The starting design is a 94-residue minibinder for a Kre9/Knh1-like N-terminal domain-containing protein from the mushroom order Agaricales.

Target sequence: MFLKSLTALALASFSAARIILQVPTNPVVGAETDINWSSDSASDPQSFTLFLLDANNLPFGLSANFGEVETSTGGTTVTIPSTVHEGQYVLRAVNSTSVDFVFATSPQFDITT

Starting design: SKLLTREELRRAIEGVRERARKYGVEISYRIKLKEREGRYEVRMRMRRGDKEIRLRIYVELKSTPNNVRLTLLYWLKQIRRGESGRTIVEIPPN

Computed backbone of the complex, before any changes:
């Protein structure tokens, strides 16, 4: 099989994963919060696991694991756990089988009470 | 719809505990079902040499063994990197 353009398509398909996690709108401890992202690359994973990390305690401070989400949905609704404190956070999209493989990290944002 | 059983939770933790031993990390833990709150409370210590991570982990009954495993592997990596401290983490339903 001489799939060269598959080669050309493969070259185009070698774009890096491009999941972009958006800052949540007005996240409040204990409340439902919409989390959104864009995904526009053929190299994007079909799914990822969504972490909430304490920006002032990186890399140690994983505050929540919201679980696996489908990349194609472009968003999910989560409840900010009541044990999360006010502060500065980031979201992180990681490979659901390997915490070492990070697809995206959001800009920093505040969570309030 | 399927609820995470105590035995499934224990097996997920034990899998991480076995992996941790390969890196010289000792894990001790206890599981408490907080049925009124719809979750487990796991109090865990990871130790490597003079480094220690203490975790209080709240696992919702509608979570999964894989979410638990992935979460614990995160801190296993941190203690392997020489981090230490205390933290609280939530694993809410998916």
């Amino acid at each position: 099989m001489f799939l060269k353009s598959l080669t050309a398509l493969a070259l185009a398909s070698f774009s890096a994963a491009r999941i972009i996690l958006q800052v949540p709108t007005n996240p409040v401890v204990g409340a439902e919060t919409d989390i959104n992202w864009s995904s526009d690359s053929a190299s994007d994973p079909q799914s990822f696991t969504l972490f909430l990390l304490d920006a002032n305690n990186l890399p140690f401070g994983l505050s929540a694991n919201f679980g696996e989400v489908e990349t194609s949905t472009g968003g999910t609704t989560v409840t900010i756990p009541s044990t999360v404190h006010e502060g500065q956070y980031v979201l992180r999209a990681v490979n659901s089988t390997s915490v070492d493989f990070v697809f995206a990290t959001s800009p920093q944002f505040d969570i309030t009470t | 719809s399927k609820l995470l059983t105590r035995e499934e939770l224990r097996r997920a933790i034990e899998g991480v505990r076995e992996r941790a031993r390969k890196y010289g990390v000792e894990i001790s833990y206890r599981i408490k079902l907080k049925e009124r709150e719809g979750r487990y409370e796991v109090r865990m210590r990871m130790r490597r040499g003079d480094k220690e991570i203490r975790l209080r982990i709240y696992v919702e009954l509608k979570s999964t063994p894989n979410n638990v495993r992935l979460t614990l592997l995160y801190w296993l990596k941190q203690i392997r990197r020489g981090e230490s401290g205390r933290t609280i983490v939530e694993i809410p339903p998916n």

The structures and effects on binding described here are all computed, so they are plausible estimates rather than measurements.

The binder sits on the target mainly through its second helix and fourth strand. On the helix, Leu70 and Tyr74 cover a largely nonpolar patch around target Phe51, while Lys77 forms a salt bridge with target Asp100. The strand pairs its backbone, at Glu90, with target Ser63 and Asn65. Target Phe60, in a loop, is surrounded by the binder's Ile53, Trp75, Gln78 and Thr87.

Each candidate mutates the binder and is compared with the working design, the best found up to that point.

The first candidate combines Asn67→Pro and Gly85→His. Asn67, in the second helix, makes a backbone hydrogen bond to target Asn65, and Gly85, in the fourth strand, only grazes target Phe60. How should this candidate rank against the starting design?

Prediction: Far below it, with no reliable placement on the target. Proline lacks a backbone NH and can distort a helix, while histidine adds bulk where there was no side chain. Either could be responsible, and neither is kept.

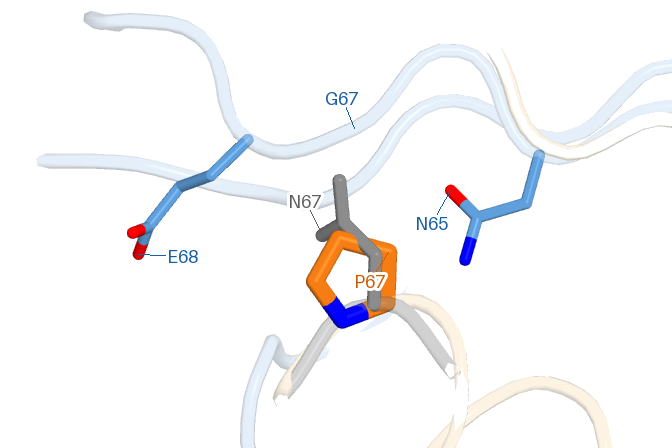
Asn67→Pro, overlaid on the starting pose beside target Asn65, Gly67 and Glu68, with the old side chain gray, the new one orange and target residues blue. Here and below, any dashes link polar atoms that lie close in one sampled model; a bond that most other predictions lack is treated as absent in the text.

Next is Leu70→Lys. This helix leucine rests against target Thr49, Phe51, Ser96, Thr97 and Val99. Does the mutation improve or worsen binding?

Prediction: It worsens it greatly, and no convincing complex emerges. The likely cost is burying a long, positively charged side chain on a patch with no acidic residue to pair with it.

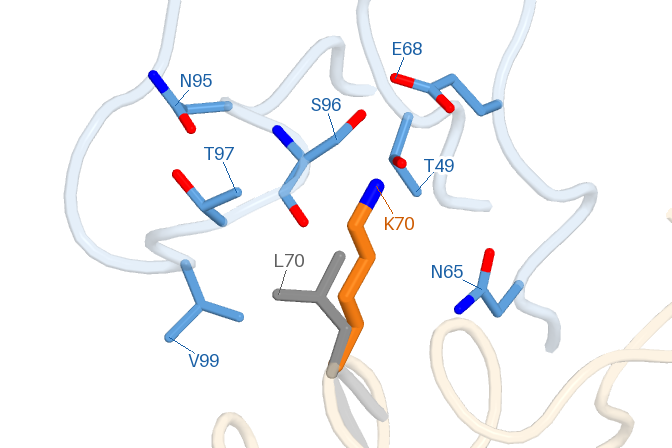
Leu70→Lys, overlaid on the starting pose among target Thr49, Asn65, Ser96, Thr97 and Val99.

Ile53→Glu alters a residue of the third strand that lies against target Phe60. Is this candidate worse at binding than the working design?

Prediction: Yes, much worse, and its position on the target becomes uncertain. A carboxylate would have to shed water to sit against the phenyl ring, which probably makes it a poor substitute for isoleucine.

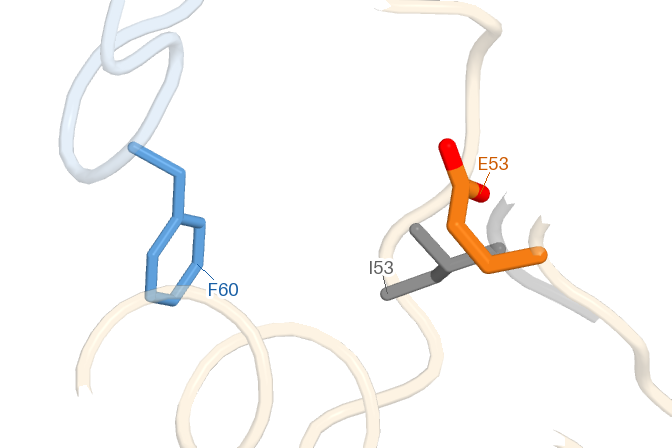
Ile53→Glu beside target Phe60.

Ile88→Thr falls in the fourth strand, where the isoleucine just brushes target Leu62, Ser63 and Thr83. Is binding preserved?

Prediction: Yes, essentially preserved. The threonine settles against target Thr83. Both side chains are branched at the beta carbon and suit a strand, which may explain the tolerance. With no clear gain, the starting design remains the working design.

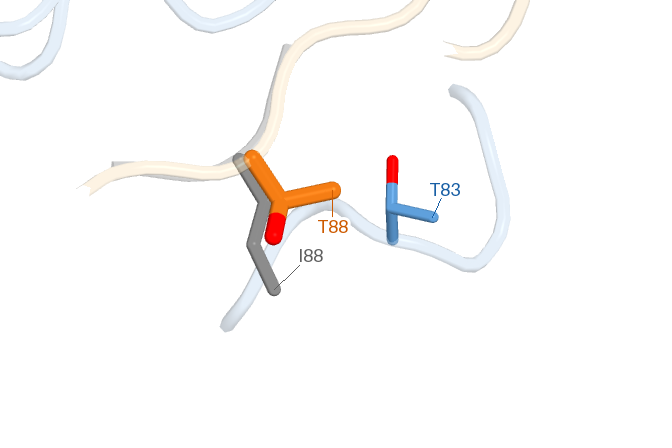
Ile88→Thr beside target Thr83.

Now consider Trp75→Phe, in the second helix. The tryptophan lies against target Phe60 and Leu62 and hydrogen-bonds to the backbone of Phe60. Would this candidate lose grip on the target?

Prediction: No, its grip would tighten a great deal. Phenylalanine gives up the hydrogen bond but stays in contact with both target residues. The contacts alone do not explain the gain, though the smaller ring may fit more comfortably between the helix and the target's loop. This candidate becomes the working design.

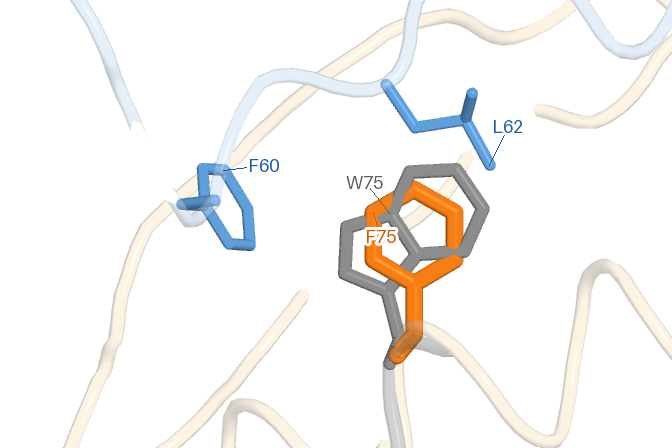
Trp75→Phe with target Phe60 and Leu62.

Thr71→Asp and Lys77→Asn come together in the same helix. Thr71 hydrogen-bonds to target Asn65, and Lys77 lies against target Asp100, forming the salt bridge. Is the pair likely to harm binding?

Prediction: Yes, severely, leaving no dependable pose. Asparagine cannot supply the positive charge for a salt bridge, and aspartate would bring a negative charge near target Phe51 and Leu62. Both are plausible causes, but their effects cannot be separated here.

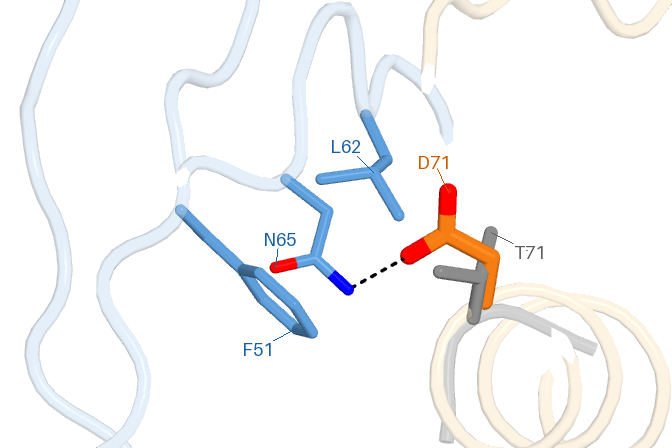
Thr71→Asp with target Phe51, Leu62 and Asn65.

Glu83→Tyr changes a binder loop residue that, in the working design, touches target Pro59. Where should this candidate rank?

Prediction: About level with the working design, which stays as it is. Tyrosine also rests on target Pro59. Aromatic rings often stack well on proline, but this contact may be too peripheral for the difference to matter.

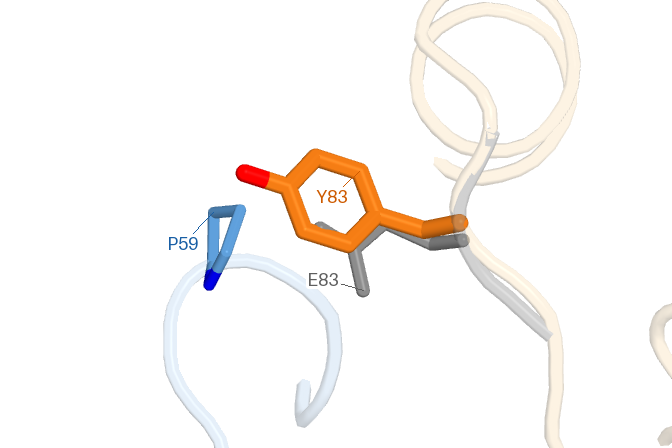
Glu83→Tyr beside target Pro59.

Glu90→Arg reverses a charge in the fourth strand. Besides its backbone pairing with target Ser63 and Asn65, the glutamate lies against target Pro81 and Thr83 and hydrogen-bonds to the latter. Does arginine help or hurt binding?

Prediction: It hurts badly. The backbone pairing and the contact with target Pro81 survive, but the interactions with target Thr83 disappear, and the binder's Asn94 slips off target Gly67. This suggests that the side chain matters as well as the backbone, since glutamate can accept a hydrogen bond from threonine and arginine's charged group cannot.

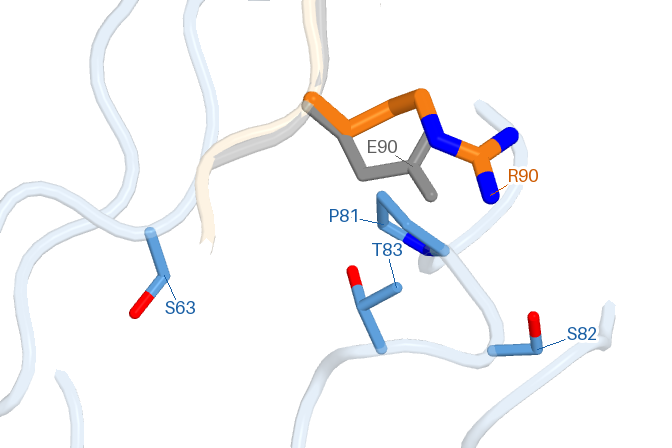
Glu90→Arg with target Ser63, Pro81, Ser82 and Thr83.

Ile53→Trp returns to the third-strand isoleucine that touches target Phe60. Is this candidate a weaker binder than the working design?

Prediction: Yes, far weaker. Tryptophan still reaches target Phe60, and the binder's Ile91 gains a contact with target Asn65. However, Phe75 loses target Phe60, Glu83 loses target Pro59, and Glu90 no longer rests against target Thr83. The large ring seems to push its neighbors out of position. Taken with the glutamate result, this points to a need for a nonpolar side chain of modest size.

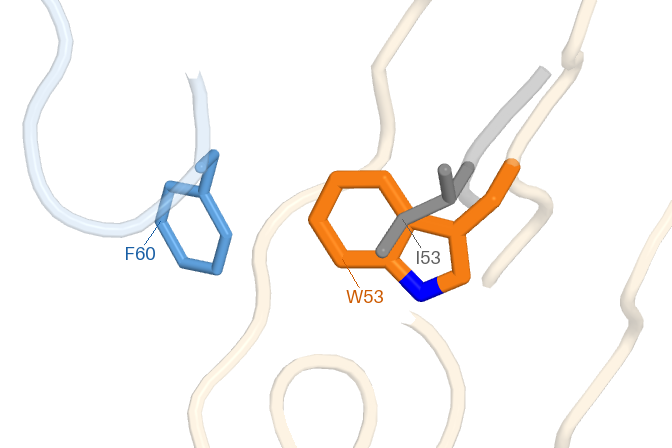
Ile53→Trp beside target Phe60.

Arg6→Lys is in the first helix, where the arginine makes no lasting contact with the target. Does binding hold up?

Prediction: Yes, it is about unchanged. Lysine keeps the positive charge and likewise stays clear of the target. The binder's Asn94 loses its contact with target Gly67 at no evident cost, so that contact appears dispensable. The mutation is not carried forward.

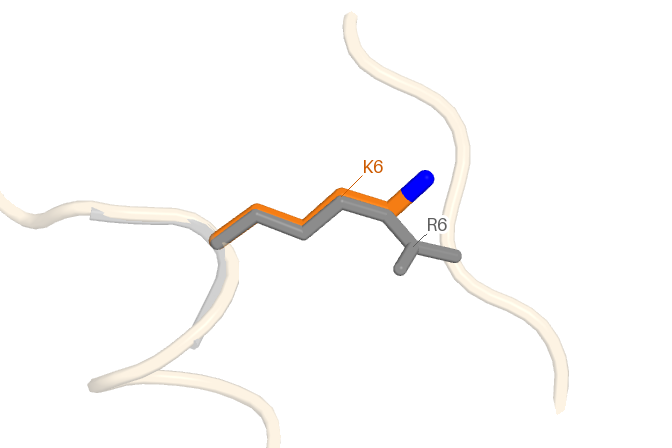
Arg6→Lys, with no target residue near enough to be drawn.

Glu41→Asp shortens a side chain in the second strand that has no consistent target contact. Would the binder's grip loosen?

Prediction: No, it would stay much the same. Aspartate retains the charge and does not engage the target either, so the interface presumably feels little of the change. Glu41 stays.

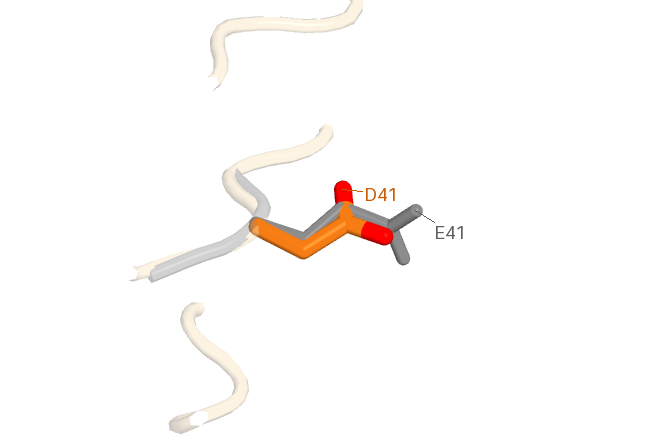
Glu41→Asp, with no target residue within drawing range.

Leu70→Thr revisits the helix leucine that covers target Thr49, Phe51, Ser96, Thr97 and Val99. Is it likely to be harmful?

Prediction: No, it is likely neutral. Of those partners, threonine keeps only Val99, but it adds a hydrogen bond to target Asn65. Elsewhere, the binder's Asn66 loses its bond to the backbone of target Ser96, Glu90 stops resting against target Thr83, and Asn94 leaves target Gly67. The new bond may offset these losses, and a small, uncharged residue is probably easier to house than lysine. The working design keeps leucine.

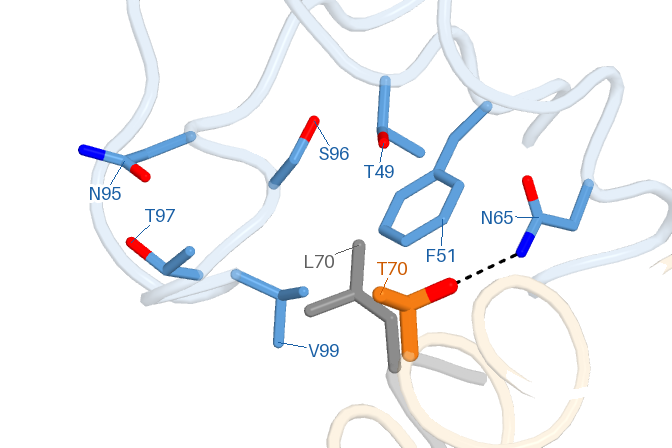
Leu70→Thr among target Thr49, Phe51, Asn65, Ser96, Thr97 and Val99.

Another candidate pairs Leu73→Asp with Asn94→Gln. Leu73, in the second helix, is only marginally in contact with target Val99. Asn94, at the binder's C-terminus, touches target Gly67 and hydrogen-bonds to the backbone of target Glu68. How should the pair rank against the working design?

Prediction: Above it. Asp73 sits more firmly against target Val99, and Gln94 retains both of the asparagine's interactions. The binder's Arg69 now hydrogen-bonds to the backbone of target Ser96 and Thr97, and Leu70 gains target Ser98. Asp73, one helical turn from Arg69, might help orient that arginine, but neither mutation is tested alone, so the credit cannot be assigned. Both enter the working design.

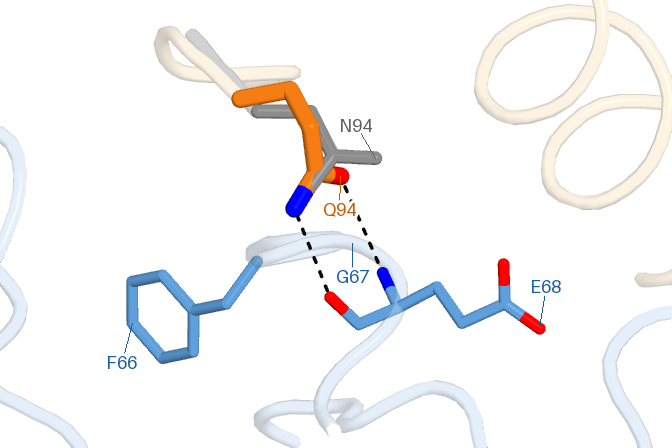
Asn94→Gln with target Phe66, Gly67 and Glu68.

Leu70→Gln is made on this new background, where the leucine contacts target Thr49, Phe51, Ser96, Ser98 and Val99. Does it strengthen or weaken binding?

Prediction: It weakens it. Glutamine stays against target Val99 and hydrogen-bonds to target Thr49, Asn65 and the backbone of Ser96. Yet the contact with target Phe51 goes, as do the bonds from the binder's Asn66 and Arg69 to the target's Ser96–Thr97 backbone. Threonine also gives up target Phe51 without a penalty, so that loss is unlikely to be the whole story. The longer polar side chain may unsettle its neighbors' bonds to the loop. Leucine stays.

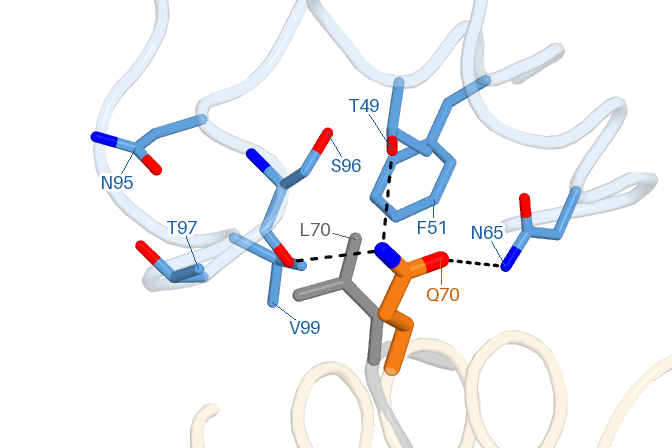
Leu70→Gln among target Thr49, Phe51, Asn65, Ser96, Thr97 and Val99.

Phe75→Asn replaces the helix ring that lies against target Phe60 and Leu62. Does this candidate bind less well than the working design?

Prediction: Yes, far less well, and no trustworthy pose is found. A small polar amide probably leaves those nonpolar side chains poorly covered. Of the residues tried here, phenylalanine appears to offer the best balance of nonpolar surface and size.

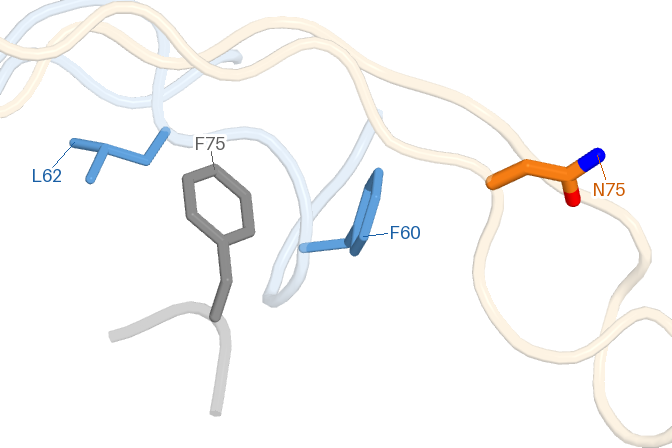
Phe75→Asn, overlaid on the working design's pose with target Phe60 and Leu62.

Pro92→Met lies in the loop after the fourth strand, where the proline touches target Phe66. Is binding preserved?

Prediction: Preserved and improved. Methionine forms a backbone-to-backbone hydrogen bond with target Asn65 and lies against target Asn65, Phe66 and Pro81, although the binder's Gln94 leaves target Gly67. Unlike proline, methionine has a backbone NH, which probably lets the strand pairing run further, while its flexible side chain covers more nonpolar surface. The mutation is kept.

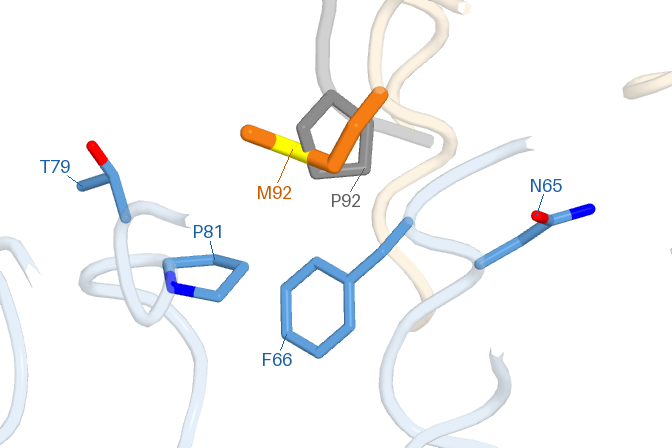
Pro92→Met with target Asn65, Phe66, Thr79 and Pro81.

That candidate is the best overall. It carries Leu73→Asp, Trp75→Phe, Pro92→Met and Asn94→Gln, has a confidently modelled interface, and is predicted to bind far better than the starting design.

Final design: SKLLTREELRRAIEGVRERARKYGVEISYRIKLKEREGRYEVRMRMRRGDKEIRLRIYVELKSTPNNVRLTLDYFLKQIRRGESGRTIVEIMPQ

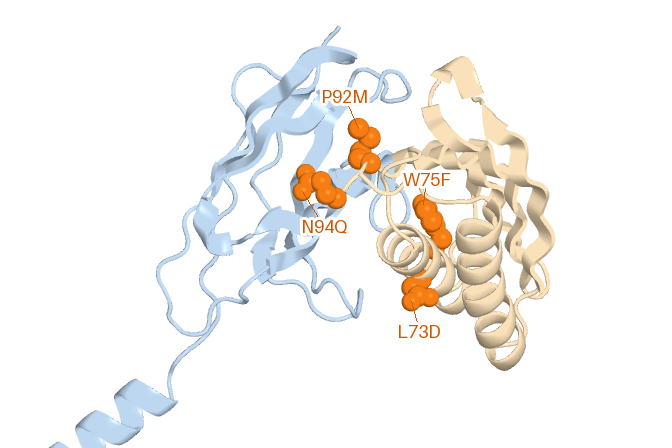
The whole final complex, with the target pale blue, the binder pale orange and the side chains that differ from the start as orange spheres.

For this target, the predictions favor close-fitting nonpolar side chains around its Phe60 and Leu62: isoleucine at binder position 53 and phenylalanine at 75. Both excess bulk and polarity are disfavored at these positions. Near target Phe51 and Val99, binder position 70 suits leucine and tolerates threonine, whereas glutamine and especially lysine are best avoided. Tyr74 covers the adjoining surface, but is never varied.

Along the target's Ser63–Asn65 strand, the predictions favor backbone pairing, with glutamate rather than arginine at binder position 90 and methionine rather than proline at 92. The binder's Asp73 and Gln94 are supported only as a pair. Its Asn67, Thr71, Lys77 and Gly85 are prudent to retain, though the evidence comes only from double mutations. The substitutions tried at binder positions 6, 41, 83 and 88 make little predicted difference.